Side-chain chemistry of a minibinder against Branchiostoma PNLIP

The site on Branchiostoma PNLIP posed a problem of mixed chemistry. Its loops and helices placed nonpolar side chains among charged groups and exposed backbone, so a binder had to cover greasy surface without leaving buried polar atoms unpaired. Every structure and binding outcome described here was computed rather than measured.

Target sequence: MEPSCTSGLWWVALVLVVTTTRVNAQGLEVCYNGLGCFSNAAPFFSAQRPLSLLPQSPADVGTTFGLFTRENPTTGKRETLLAERDDLLENSTFNERKKTKFIIHGFQSNGHTSWVYDLTDELLIEGDYNVIVVDWKDGASRSYTQAAANTRVVAAETERLIRYLNNRTRADWTQMHIIGHSLGAHTAGYVGHRLGSLGRITGLDPAEPLFENSDPLVRIDPTDAAFVDIIHTDGSSILTVGFGLDQPVGDVDFYPEGGARQPGCGTESIPSKIFSDGFQGEKLCSAKGALSCSHSRAIELFTESINSPCQFTAYPCSR

Starting binder, 65 residues: MKELVEFLEAANFPKETFILFKLTVLKALTKEYQKRVGEEDGEQFLKNMQEIMATLDAYHEKNYF

The predicted pose of the binder on its target:
């Protein structure tokens, strides 16, 4: 039997199927040793979040932390860090006197994608950092709704590692920076909220489904770090087909192209001192970032901006 | 829900297409639910939406993981 091809008819079929089935209750809370408890009640359930699942266990989510440094860059094997594993920390190149940058991937992605390596490389060129990749591939490969819930466990595990590093080495999270893409952007927000006084969060096209217009407690927001900067793009990739947030959610929100036309797009940029403090480049650039919008494009723009001699011109939205 | 599963089996989406389909359904149903919050049929719509998405997720688990 061929299904209906018209959108109106398949919507009707979905409604009819639902009216003949029973609704299943969800549990209200799960607790995981060392991470605390996670409720699916308000504000995690709301009009903006009508599907509020409980996160899966830490073992199911599978969060791991991989360290890269200038002493062991991406051409080497990443060094595993784990809370309570002093031997792993002691045998690593982690240095508490260096600033630490975390990279958190999003839905259906993992910590071994090329963009993670490229961003790590550019960061290590820019500065002598600890770069820690948060890989949650198993938890991110569930349904979107489950992956969205799982970010809360990823964040709790990341918080646990940061507190462990502070306890063992006095590493200072007021000097740490978390960079998250898609669901990883909201994960970064949760880490910042759990820690308090986190130095910086960069959100790369934060995920829209279940997050747009939601309570700030359930998404990235300006209170999650001392400085929160966001790059918004219109994704066209299969995983990001226009599913990035539209609303501003940082201290500074950048919208490279995508709706509002920017002066200088596509041509020689005017030298300018009007750059935002949070996102800057040097010298005139082609309008390379102005010609495409995608969920992954935020990553490319941020990665390019790190060491680019070209300026990325930004103008305040007065209205 | 048997009819939804039969449709999915007949459609036989590639994995990436099915993921996009689920996200599209989620967005559409979320927007529709927001219009019905506080309306007489809002609670029933929410229950129906939850079951649709649970069915899609269960299908995903069985056929793509």

The binder engaged the target mainly through helices 2 and 3. Each mutant was made from the best design so far, the incumbent, and compared with it. Mutations always refer to the binder.

M49F+F65Y changed a helix 3 methionine that lay against target P50 and L51, and the terminal phenylalanine, which rested on target S141 and R142. Predicted affinity was essentially unchanged, and the starting design stayed. In a shifted pose, Y65 added a hydrogen bond to R142, while F49 kept P50 but lost L51. A gain and a loss may have cancelled.

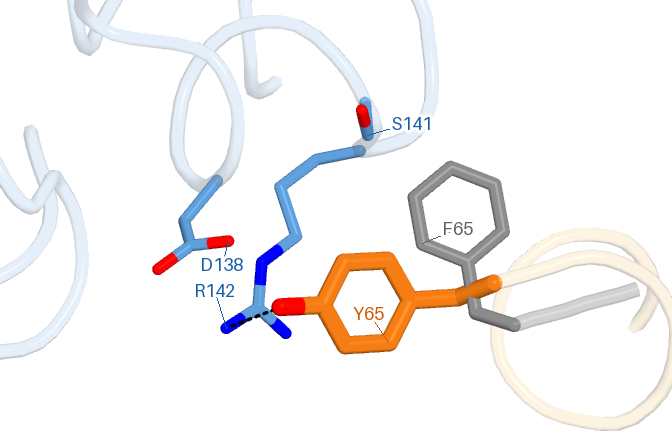
F65Y beside target D138, S141 and R142, with the old binder laid onto the new pose (old side chain gray, new orange, target blue). These views use one predicted model apiece and draw its polar contacts as dashes; the text goes by what most predictions agree on, which may be fewer bonds.

M1S+F65S put serine at both ends of the binder, where M1 had no stable contact and F65 touched target S141 and R142. Predicted affinity held level, and neither mutation was kept. S1 grazed target T19, S65 had no steady partner, and binder Q50 lost its hydrogen bond to the target P50 backbone. The terminal phenyl ring apparently contributed little.

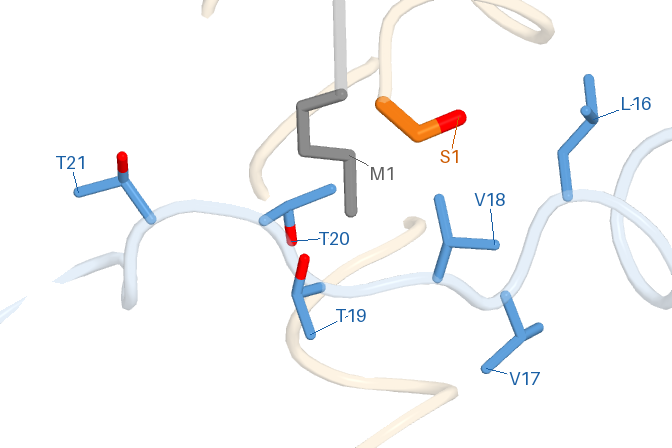
M1S near target residues L16 to T21.

I19V+L26M altered helix 2, where I19 met target F107 and Q108, and L26 met target Y144 and L210. The incumbent remained, as predicted affinity hardly moved. Both new residues kept those partners, and M26 also reached target L51. These nonpolar replacements seemed to be tolerated without offering an advantage.

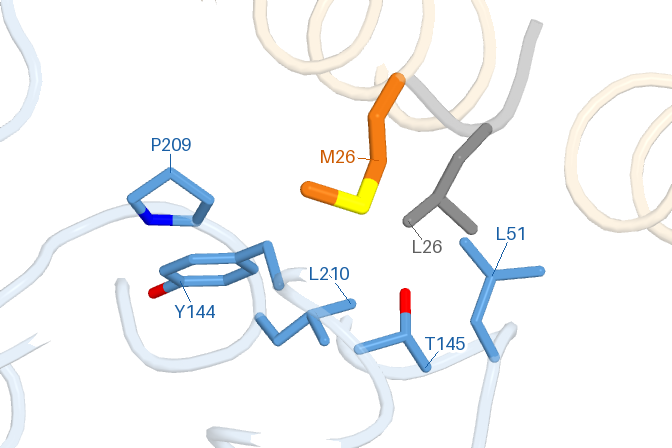
L26M among target L51, Y144, T145, P209 and L210.

F21M+F65Y replaced a helix 2 residue with no regular target contact and revisited the ring lying on target S141 and R142. Predicted affinity rose, and this mutant became the incumbent. Y65 again hydrogen-bonded to R142, while M21 stayed out of the interface. As the pose adjusted, binder K15 gained a hydrogen bond to target Q108, and binder H60 bonded to the S141 backbone and leaned on R142. Since F65Y had brought no gain alongside M49F, either F21M helped indirectly or M49F had masked a benefit of the tyrosine.

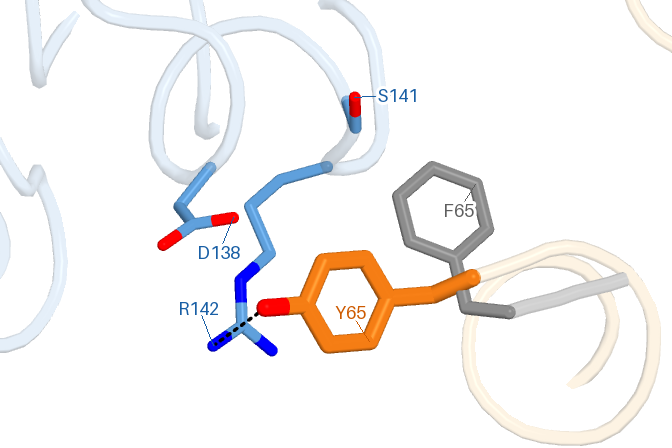
F65Y with target D138, S141 and R142, the old binder superposed on the new pose.

Y33F+H60R changed a helix 2 tyrosine touching target A47 and P50, and the helix 3 histidine that bonded to the target S141 backbone and contacted R142 and S143. Predicted affinity fell sharply. F33 kept its partners and R60 kept the backbone bond, but the salt bridge from binder E61 to target R142 disappeared, as did the K15 hydrogen bond. Placing arginine beside R142 may have caused repulsion, although the missing tyrosine hydroxyl could also have mattered.

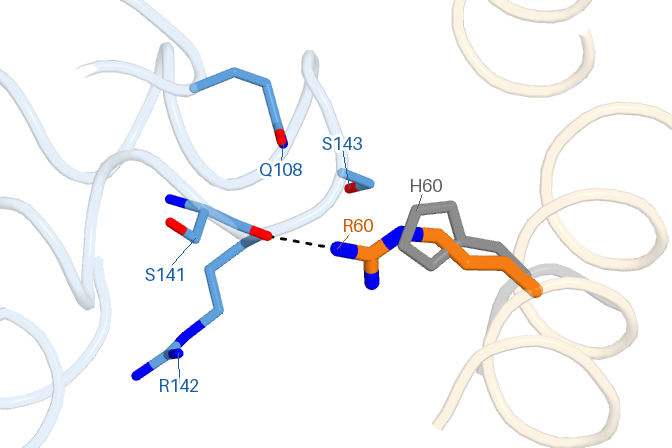
H60R near target Q108 and S141 to S143, the old binder laid onto the new pose.

In K27E+Y65H, the helix 2 lysine had formed a salt bridge with target E208, bonded to the G242 backbone and touched P209 and F243, while Y65 had bonded to target R142. The result was a fall in predicted affinity. E27 touched target I238 but sat close to the like charge of E208, and H65 made no lasting contact. Charge repulsion was a likely cause, perhaps compounded by the detached terminus.

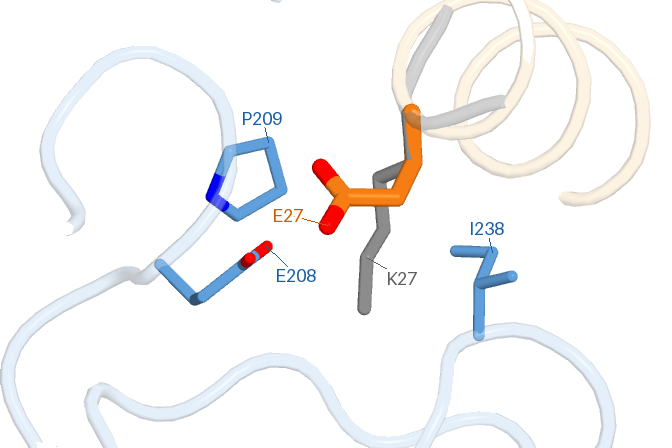
K27E near target E208, P209 and I238, the old binder overlaid on the new pose.

I19L+M49E replaced the isoleucine on target F107 and Q108 and the methionine on target P50. Predicted affinity declined. L19 retained only Q108, and E49 still lay against P50. Isoleucine and valine had both reached F107, suggesting that branching near the backbone suited position 19. A carboxylate against a proline ring was probably also costly, since it would shed water without gaining a polar partner.

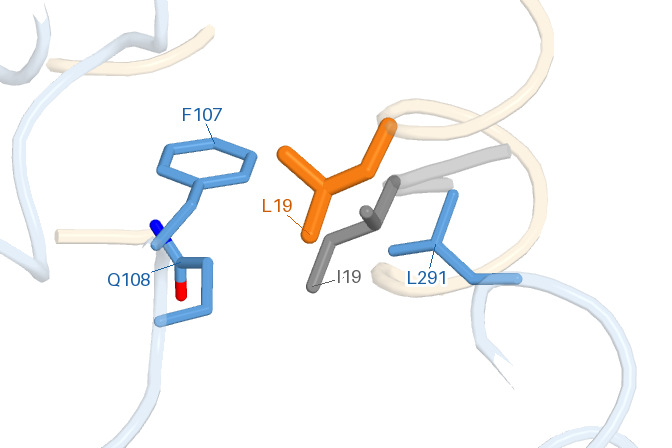
I19L beside target F107, Q108 and L291.

L26P+E61Y exchanged the leucine on target Y144 and L210 and the helix 3 glutamate paired with target R142. A large fall in predicted affinity followed. The binder could not be placed reliably, so no new contacts could be assigned. Proline lacks the amide hydrogen needed within a helix and plausibly distorted helix 2, while tyrosine could not supply the salt bridge.

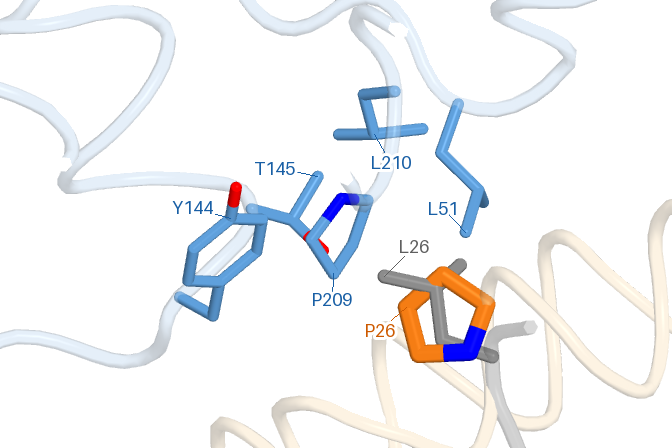
L26P near target L51, Y144 and L210, the mutant laid onto the earlier design's pose.

Y33T+H60S shortened the binder side chains that covered target A47 and P50 and target S141 to S143, respectively. This lowered predicted affinity. T33 only brushed P50, S60 lost steady contact, and binder E61 and Y65 both lost their polar links to target R142. The smaller residues probably could not span the gap to the target.

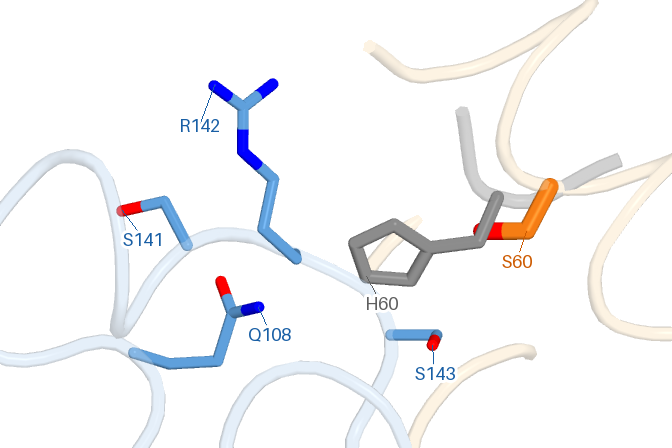
H60S with target Q108, S141, R142 and S143.

L20K+K22Y changed two helix 2 residues, a leucine resting on target F243 and a lysine that scarcely reached target S143 and Y144. Predicted affinity rose substantially, making this the new incumbent. Y22 settled against S143 and Y144 and hydrogen-bonded to both the backbone and side chain of target T145. K20 only skimmed target V241 and L291, and binder Q34 gained a bond to the target A47 backbone. Tyrosine's combination of a broad ring and a hydroxyl offered the likeliest explanation, although neither mutation was tested alone.

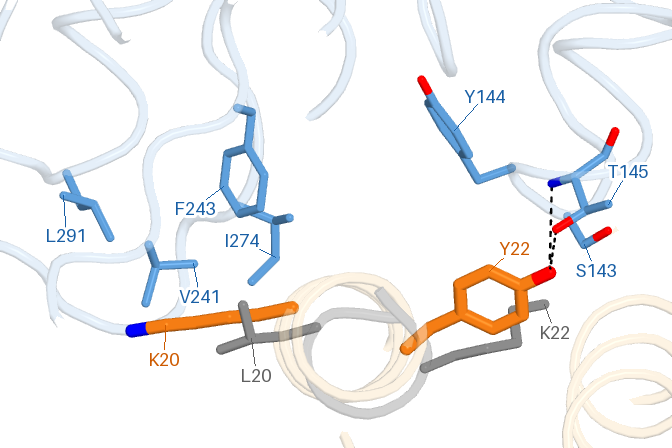
K22Y and L20K with target S143, Y144, T145, V241, F243 and L291.

T30A+D57T altered a helix 2 threonine on target Q48 and P50 and a helix 3 aspartate hydrogen-bonded to target S143. Predicted affinity dropped steeply. A30 retained only P50, and T57 touched S143 without bonding to it. Binder H60 and E61 gained bonds to the S143 backbone, but Y22 and Q34 lost their bonds to the target backbone. The original pair may have held the helices in a more favorable position.

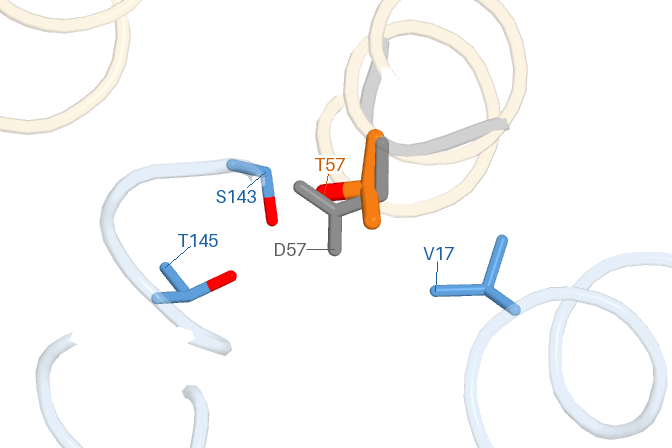
D57T near target V17, S143 and T145, the old binder superposed on the new pose.

E43R+M53L lay in helix 3, where E43 had no consistent target partner and M53 contacted target L51. The fall in predicted affinity was large. R43 remained unengaged, and L53 touched both P50 and L51. The shifted pose made new contacts elsewhere but broke the bonds from binder K15 to target Q108 and from Y22 to the T145 backbone. Branched leucine or the charge reversal may have displaced the binder; the local contacts did not explain so large a loss.

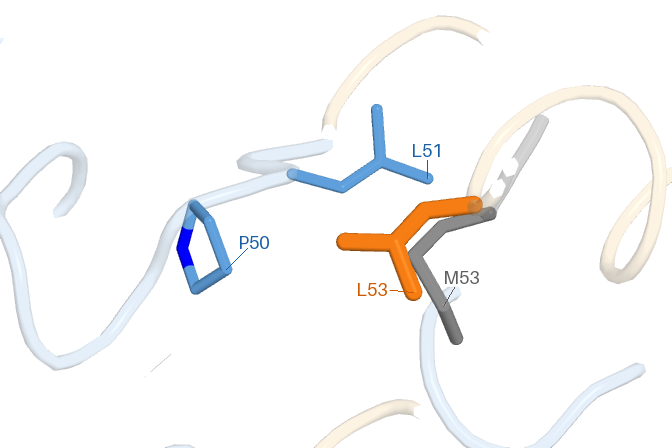
M53L beside target P50 and L51, the old binder laid onto the new pose.

L26I+E61K changed the leucine now nestled among target L51, Y144 and L210, and the glutamate bridging to target R142. Predicted affinity went down. I26 lost Y144, K61 found no stable partner, and binder Y22 and H60 each lost a bond to the target backbone. Removing the salt bridge and loosening the packing at Y144 could each have contributed.

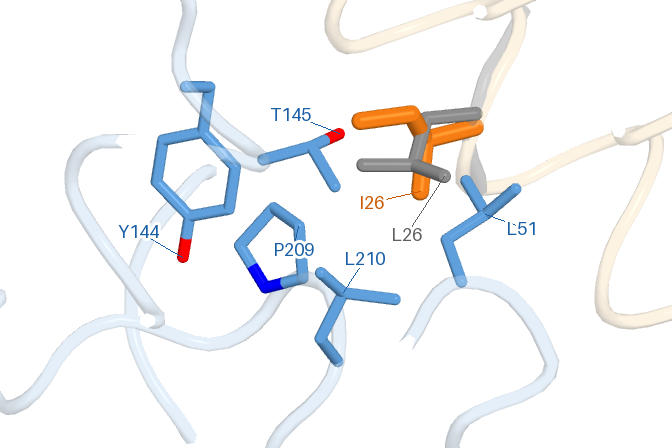
L26I among target L51, Y144 and L210, the old binder overlaid on the new pose.

T24F+Q34T replaced a helix 2 threonine in marginal contact with target V241 and the glutamine bonded to the target A47 backbone. Relative to the incumbent, predicted affinity fell. F24 still only grazed V241, and T34 barely reached A47. Threonine was probably too short to keep the hydrogen bond, and the added ring supplied no evident compensation.

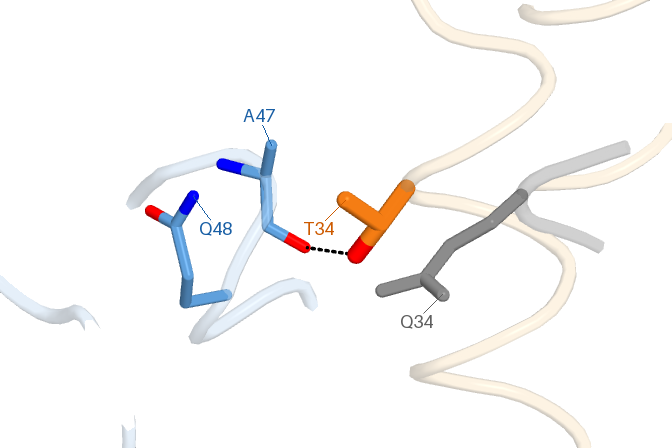
Q34T beside target A47 and Q48.

The best design overall carried L20K+F21M+K22Y+F65Y. Its predicted affinity was far above that of the starting binder, and its interface was modelled with confidence.

Final sequence: MKELVEFLEAANFPKETFIKMYLTVLKALTKEYQKRVGEEDGEQFLKNMQEIMATLDAYHEKNYY

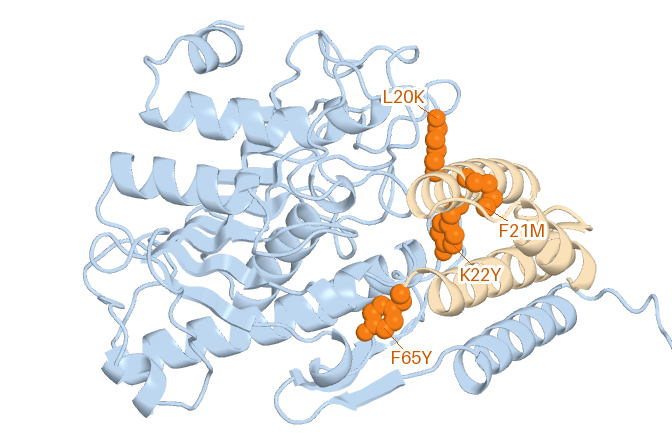
The final complex, with the target pale blue, the binder pale orange and side chains differing from the start as orange spheres.

The predictions favored a nonpolar face on binder helix 2, with isoleucine or valine at 19 against target F107, and L23 plus leucine or methionine at 26 around target Y144. Binder T30, Y33, L46, M49 and M53 covered the target loop from F45 to L51. Tyrosines at 22 and 65 combined packing with hydrogen bonds to target T145 and R142. The favored charges were complementary, with binder K27 facing target E208 and binder E61 facing target R142, while binder K15, Q34, Q50, D57 and H60 supplied further hydrogen bonds.

Because mutations came in pairs, individual liabilities remained inferences. The predictions nevertheless argued against like charges beside target E208 or R142, a carboxylate on target P50, proline within helix 2, and shorter side chains at binder positions 30, 33, 34, 57 and 60. Even the conservative changes I19L, L26I and M53L appeared in mutants with lower predicted affinity, suggesting that side-chain shape mattered as well as hydrophobicity.